# Editing a nanobody against Cas2

The target is the bacterial CRISPR-associated protein Cas2.

Target sequence: MANNLMISYDLNSPGQDYDAVISRIQSLGNWAKVHKSLWYVNSNYSAAQAADLVWGKMDRNDQLIVIDTTNNNANWYNLSDEVSGFIRQYWQR

Starting nanobody, numbered sequentially rather than by an antibody scheme: QLQLVESGGGLVQAGGSMRLSCAASRNVSDWTVGWHRQAPGKQRELVAKILLDFPDYADSVKGRFTISRDNTKNTVYLQMNSLKVEDTAVYYCAAKEGNGREVYWGQGTQVTVSS

The two are predicted to dock like this:
Amino acid sequence: MANNLMISYDLNSPGQDYDAVISRIQSLGNWAKVHKSLWYVNSNYSAAQAADLVWGKMDRNDQLIVIDTTNNNANWYNLSDEVSGFIRQYWQR
Amino acid sequence: QLQLVESGGGLVQAGGSMRLSCAASRNVSDWTVGWHRQAPGKQRELVAKILLDFPDYADSVKGRFTISRDNTKNTVYLQMNSLKVEDTAVYYCAAKEGNGREVYWGQGTQVTVSS
Repeated sequence: MANNLMISYDLNSPGQDYDAVISRIQSLGNWAKVHKSLWYVNSNYSAAQAADLVWGKMDRNDQLIVIDTTNNNANWYNLSDEVSGFIRQYWQR
Repeated sequence: QLQLVESGGGLVQAGGSMRLSCAASRNVSDWTVGWHRQAPGKQRELVAKILLDFPDYADSVKGRFTISRDNTKNTVYLQMNSLKVEDTAVYYCAAKEGNGREVYWGQGTQVTVSS
């Protein structure tokens, strides 16, 4: 059973290893590149698991969100408190 | 509270093999668990880490070291093959939940590789 994941990031360090981040995203399942920094992945991992795996290749000043449309949840790293709070407040189950 | 206990260190000849173990006091199956090492006069460096089914290795050990885990024993292993004198260091187990800031460290185990 697989999940529809949308994975979006900002990489904020010039010269950082984009290939490592992209390779980790591609390793999560069957993928399509939607935009420059937005990926669809059909994956057996949850949004939380996928976020941890991708974040492990990213720098602490980057941003990441993983959205699981199959199970209607999301997990993110290093979004501002304002944005994080807004998403939590309005996210419909 | 997480406690980490390393074992398996000791003296080995160059070219030999050794297996380190890191026993966790509770379930760490979805934590990042890994090994760092510190040689005298050098900074502590990452050797290997594992999260879920994904190991990662420092370039200096790729192809020679293998990290694995047994979740039924809450234990992470580092299999070290083709050991070199430059692998001599104190090896520390480290674990953290997700990509959080708090890192739990073990006491360290000495690995000495003689020529």

All structures and binding changes described here are computed predictions, not laboratory measurements.

## Mutant 1: F54I and P55Q

The model says F54I with P55Q weakens the interface relative to the starting nanobody, our first parent sequence. In the binder's CDR2 loop, F54 rests against target residues R24, S27, L28, Y45 and L53, while P55 only grazes target R24. The mutant cannot be placed reliably on Cas2, so its contacts are unknown. Isoleucine may cover this patch less well than a flat ring, or losing proline may loosen the loop.

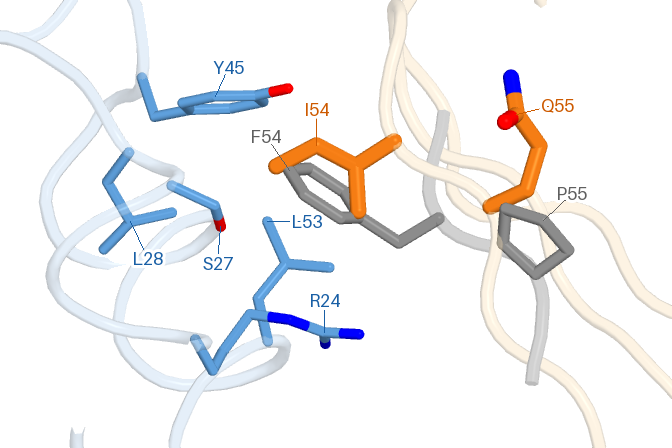
F54I and P55Q near target R24, S27, L28, Y45 and L53, with old side chains gray, new ones orange and target residues blue. Dashes in these pictures mark polar contacts in a single prediction; only those that persist from model to model count as bonds in the text.

## Mutant 2: D53G and F54I

With D53G and F54I in place, the binder is predicted to underperform the parent sequence. Binder D53, also in CDR2, hydrogen bonds to target Y45, and glycine has no side chain to do that job. No dependable complex emerges. Both mutants so far share F54I, which makes it a suspect, but neither tests it alone.

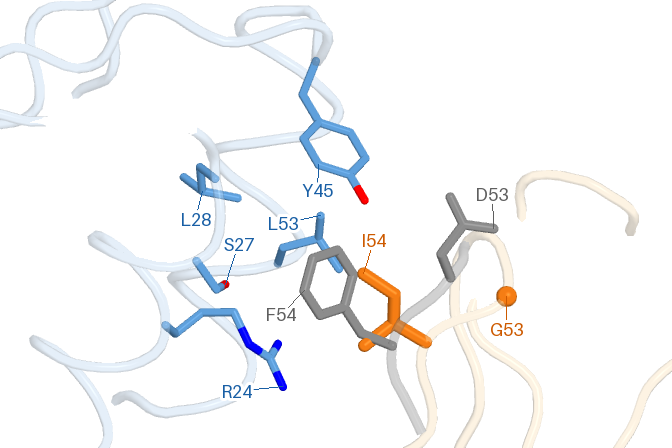
D53G and F54I beside target R24, S27, L28, Y45 and L53.

## Mutant 3: F54Y and N99R

For F54Y with N99R, predicted affinity stays about level with the parent sequence, which we keep. Binder Y54 still lies against target R24, Y45 and L53, loses L28, and gains hydrogen bonds to the side chain and backbone of S27. In the binder's CDR3 loop, N99 touches target W55 and Y77, whereas R99 keeps Y77 and hydrogen bonds to the backbone of target W76. A tie can mean two harmless edits or two that cancel.

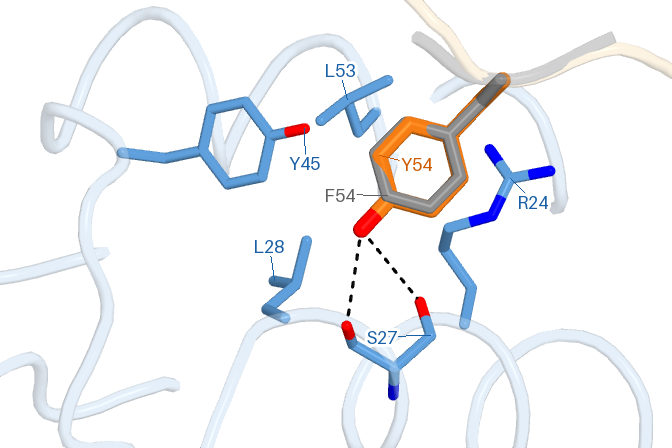
F54Y among target R24, S27, L28, Y45 and L53.

## Mutant 4: F54Y

The predicted effect of F54Y alone on binding is detrimental. Tyrosine adds just a hydroxyl to the ring that sits by target Y45 and L53, yet the binder's placement becomes uncertain. A polar group may be costly to bury here. Comparison with mutant 3 suggests that N99R offsets that cost.

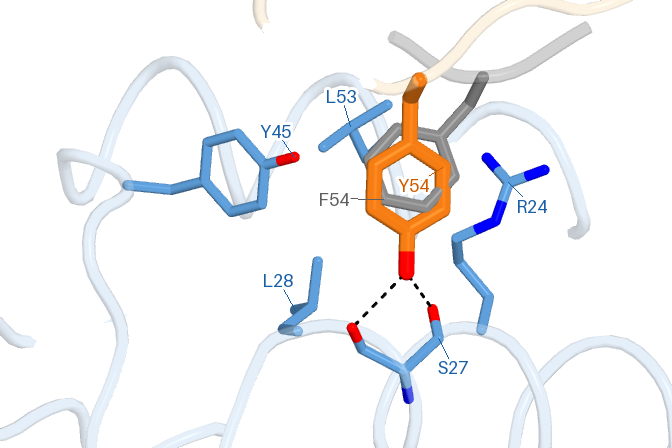
The single edit F54Y, with target R24, S27, L28, Y45 and L53.

## Mutant 5: L51F

According to the model, L51F weakens the interface. Binder L51, in CDR2, nestles against target D52 and L53. Phenylalanine is also hydrophobic, but it is larger and flat, so shape may be the problem. Without a trustworthy structure for the mutant, that remains an inference.

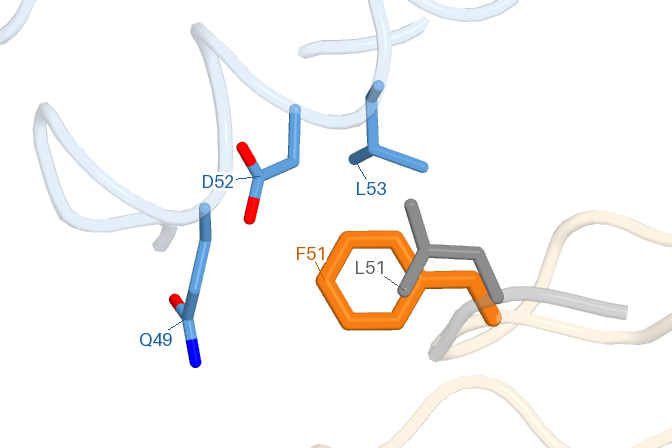
L51F next to target Q49, D52 and L53.

## Mutant 6: D30N and N99G

Carrying D30N and N99G, the binder is expected to bind less well than the parent sequence. D30N removes a charge from a CDR1 position that has no consistent contact with Cas2. N99G removes the side chain that meets target W55 and Y77, which is the more direct explanation. However, the mutant's binding geometry is unresolved, and this pair cannot separate the two effects.

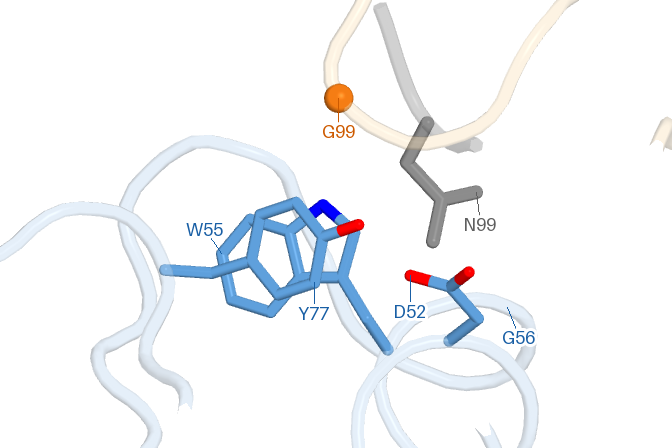
N99G laid onto the parent's pose, near target D52, W55, G56 and Y77.

## Mutant 7: D53S and F54Y

For D53S with F54Y, predicted affinity is greatly diminished. The drop exceeds that of F54Y alone, so D53S appears to add a penalty. Serine is shorter than aspartate and uncharged, and it may fail to hold the hydrogen bond to target Y45, though the modelled complex is too uncertain to show this.

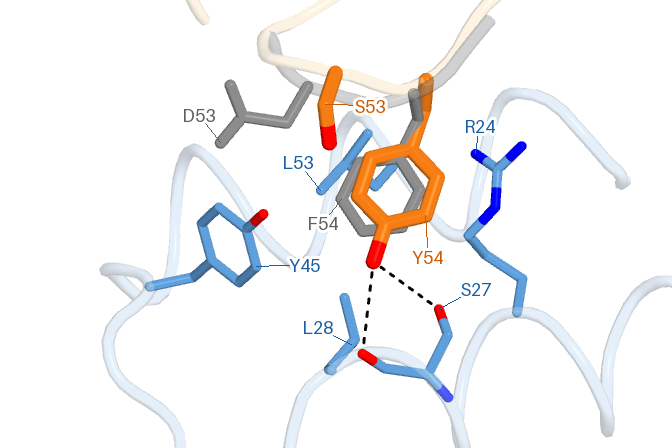
D53S and F54Y with target R24, S27, L28, Y45 and L53.

## Mutant 8: D56A

The computed effect of D56A on binding is severely detrimental. Binder D56, in CDR2, forms salt bridges with target R24 and K57, pairing its negative carboxylate with their positive charges. Alanine's methyl group cannot do this, and the mutant finds no convincing position on Cas2. Because this is a single edit, it is good evidence that the aspartate matters.

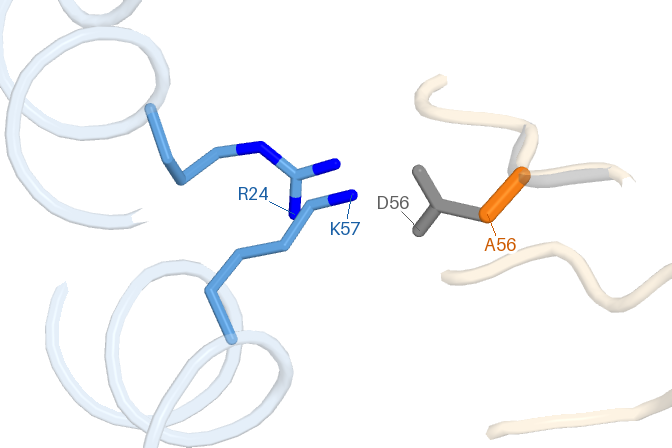
D56A laid onto the parent's pose, beside target R24 and K57.

## Mutant 9: D56F

The model says D56F weakens the interface sharply. An aromatic ring can in principle interact with cations such as target R24 and K57, but no reliable arrangement appears here. Small and large neutral replacements both fare badly, which points to the lost charge more than to size.

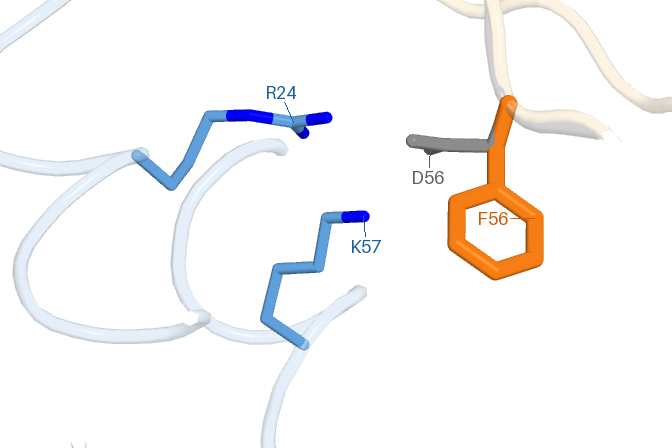
D56F superimposed on the parent's pose, with target R24 and K57.

## Mutant 10: N99G

With only N99G in place, the binder is predicted to fall short of the parent sequence. The decline in mutant 6 therefore does not require D30N. The mutant's own contacts cannot be read with confidence, but in this parent CDR3 may depend on the asparagine leaning against target W55 and Y77.

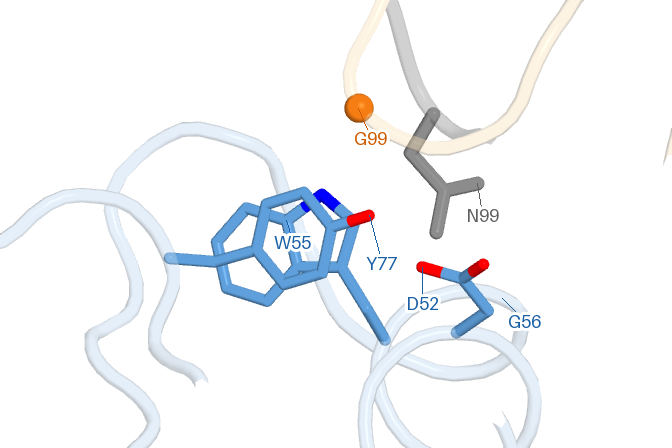
N99G alone, laid onto the parent's pose by target D52, W55, G56 and Y77.

## Mutant 11: D53E and G98V

For D53E with G98V, predicted affinity is greatly improved, and this mutant becomes the parent sequence. Binder E53, one methylene longer than aspartate, keeps the hydrogen bond to target Y45 and now also packs against it. In CDR3, G98 merely brushes target D52 and Y77, whereas V98 sets a branched hydrophobic side chain against target A48 and Q49.

Neighbors adjust too. Binder K96 gains a salt bridge to target D52, binder N99 trades its contact with target Y77 for a hydrogen bond to target N75, and binder L52 lets go of target L53. Added packing and the new charge pair plausibly explain the gain, but neither edit can claim it alone.

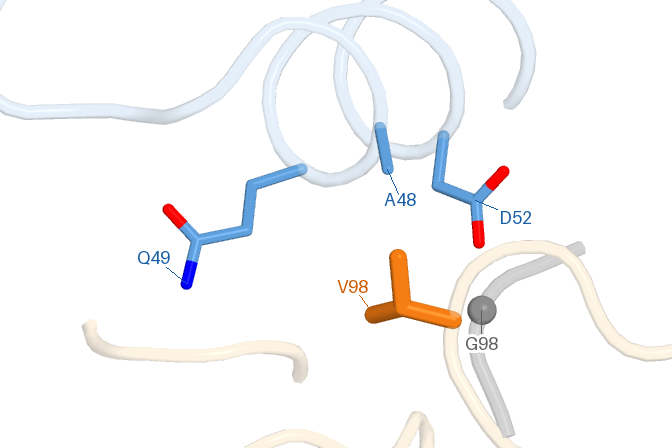
G98V near target A48, Q49 and D52, with the old binder laid onto the new pose.

## Mutant 12: L52W and F54M

The predicted effect of L52W with F54M is strongly detrimental relative to the new parent sequence. Binder L52 fits against target Y45 and Q49, while binder F54 covers target R24, S27, Y45 and L53. Tryptophan may crowd the first site, and flexible methionine may be a poor substitute for a rigid ring at the second. There is no credible structure to decide between these readings.

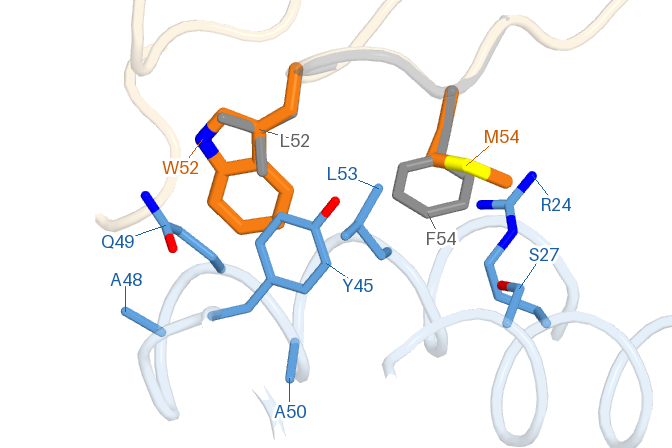
L52W and F54M laid onto the parent's pose, among target residues including R24, Y45, Q49 and L53.

## Mutant 13: L51F

The model says L51F greatly weakens this parent's interface. Binder F51 keeps leucine's contacts with target D52 and L53 and adds Q49, while binder V98 also reaches target D52. These contacts do not explain the loss. Still, both parents favor leucine, a reminder that touching more residues need not mean fitting better.

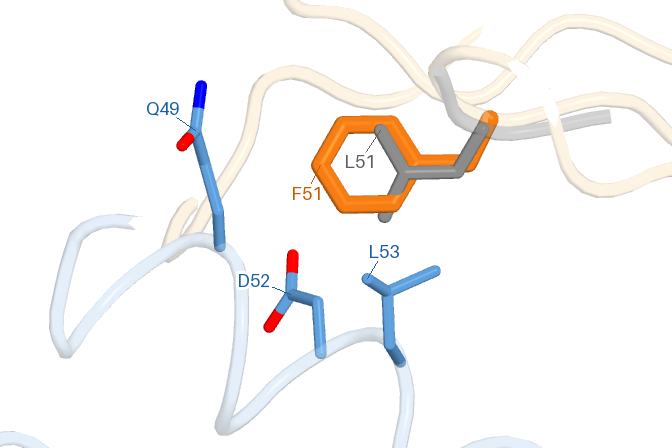
L51F alongside target Q49, D52 and L53.

## Mutant 14: L51I and E53V

With L51I and E53V in place, the binder is expected to trail the parent sequence by a wide margin. Isoleucine branches closer to the backbone than leucine, which may spoil the fit against target D52 and L53. Valine's side chain cannot replace the hydrogen bond from binder E53 to target Y45. Either could be responsible, and how the mutant sits on Cas2 is unclear.

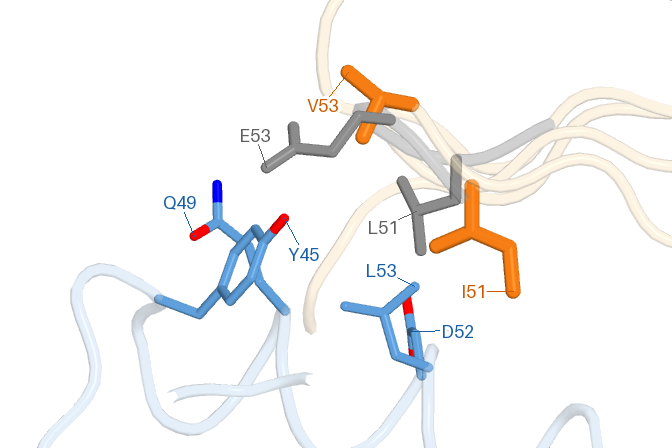
L51I and E53V near target Y45, Q49, D52 and L53.

## Mutant 15: V28I and D56Y

For V28I with D56Y, computed affinity falls steeply. Binder V28, in CDR1, has no lasting contact with Cas2, whereas D56Y removes the charge that pairs with target R24 and K57. The mutant has no well-defined placement. The results for D56A and D56F make the lost salt bridges the likelier cause, without clearing V28I.

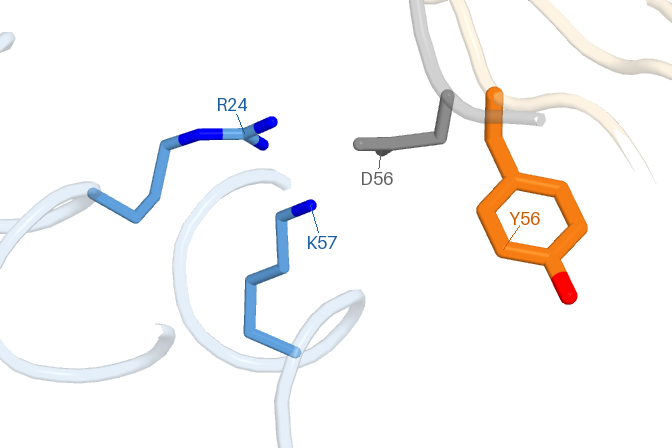
D56Y beside target R24 and K57.

## Mutant 16: L51K and L52F

The modelled effect of L51K with L52F on binding is highly unfavorable. Lysine might seem a natural partner for target D52, but binder L51 also touches the hydrophobic target L53, where a charge may be unwelcome. L52F meanwhile adds bulk by target Y45 and Q49. The predicted complex is too doubtful to tell which matters more.

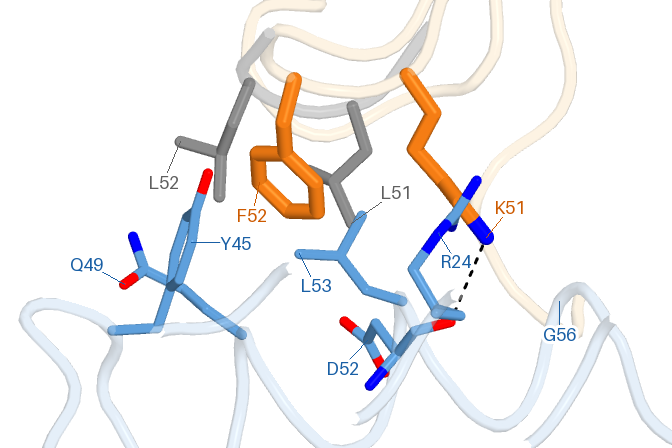
L51K and L52F with target residues including Y45, Q49, D52 and L53.

## Mutant 17: L51K and D56G

The model says L51K with D56G weakens the interface severely. The binder gives up both the leucine against target D52 and L53 and the aspartate that engages target R24 and K57, and no clear binding mode remains. CDR2 also becomes more positive, which probably suits those basic target residues poorly.

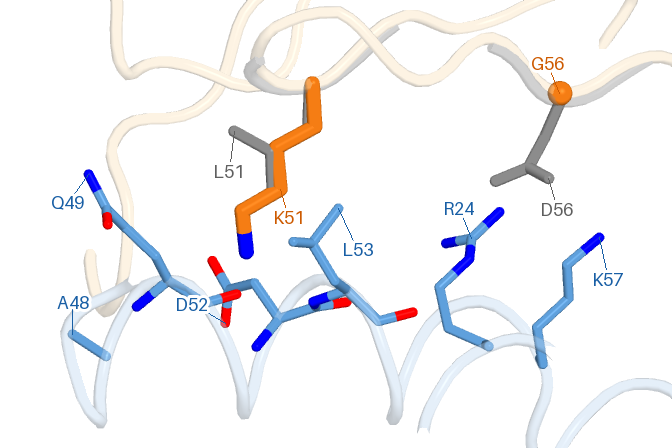
L51K and D56G laid onto the parent's pose, near target residues including R24, D52, L53 and K57.

## Mutant 18: D30R and L52Y

With D30R and L52Y in place, the binder is predicted to underperform the parent sequence. In this parent, binder D30 hydrogen bonds to target Q49, while R30 only skims target A48 and D52. Binder Y52 leaves target Y45, lies against Q49, D52 and L53, and hydrogen bonds to D52.

The binder shifts as well. Its V98 gains contact with target D52 and W55, and its N99 hydrogen bonds to W55. In exchange, binder L51 loses target D52, binder E53 stops packing against target Y45, and the salt bridge from binder K96 to target D52 breaks. The new contacts apparently do not repay those lost.

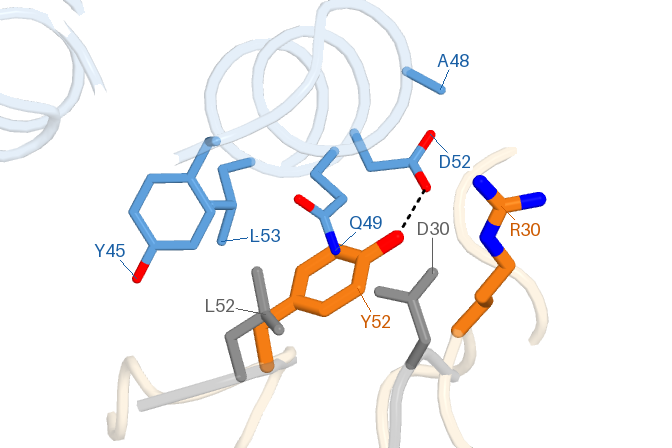
D30R and L52Y near target Y45, A48, Q49, D52 and L53.

## Mutant 19: N99G

For N99G, predicted affinity improves over the parent sequence, and the edit is kept. Binder G99 loses asparagine's hydrogen bond to target N75 but retains the backbone hydrogen bond to target D52. No new contact explains the gain.

The same edit is unfavorable in mutant 10, so its effect depends on the surrounding sequence. Perhaps, once binder K96 and V98 hold CDR3 against Cas2, the asparagine is dispensable and glycine's flexibility lets the loop settle with less strain.

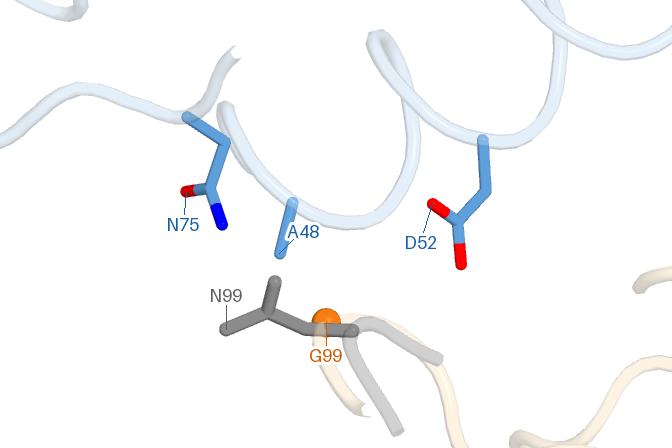
N99G with target A48, D52 and N75.

## The resulting design

The best design overall carries D53E, G98V and N99G. It is predicted to bind far better than the starting nanobody, with moderate confidence in the modelled interface.

Final sequence: QLQLVESGGGLVQAGGSMRLSCAASRNVSDWTVGWHRQAPGKQRELVAKILLEFPDYADSVKGRFTISRDNTKNTVYLQMNSLKVEDTAVYYCAAKEVGGREVYWGQGTQVTVSS

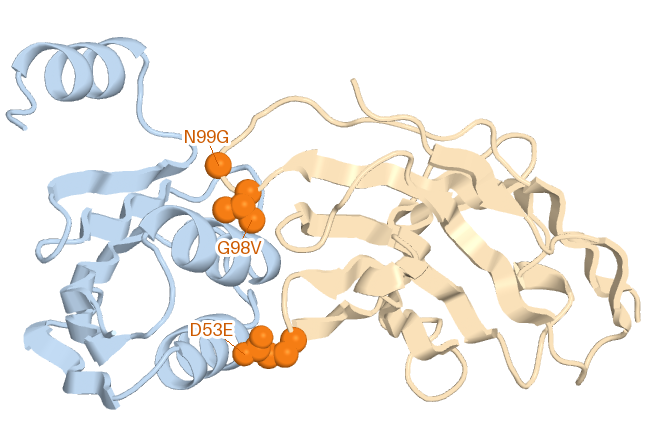
The whole final complex, with Cas2 pale blue, the binder pale orange and the side chains that differ from the start as orange spheres.

## What Cas2 wants from a binder

The predictions favor a CDR2 that combines closely fitted hydrophobic side chains with acidic ones. Binder L51 covers target D52 and L53, binder L52 meets target Y45 and Q49, and the ring of binder F54 spans target R24, S27, Y45 and L53. Binder D56 supplies the negative charge for target R24 and K57, and binder E53 offers a carboxylate to the hydroxyl of target Y45.

In CDR3, the favored design pairs the positive K96 with target D52, sets the compact hydrophobic V98 against target A48 and Q49, and uses the G99 backbone to hydrogen bond to target D52. That glycine helps only in the parent carrying E53 and V98, whose separate contributions are unknown. From CDR1, D30 adds a hydrogen bond to target Q49.

The predictions argue most directly against removing the charge at binder position 56, placing phenylalanine at 51, or introducing tyrosine alone at 54. Paired edits also caution, less conclusively, against lysine or isoleucine at 51, aromatics at 52, neutral residues at 53 and nonaromatic ones at 54.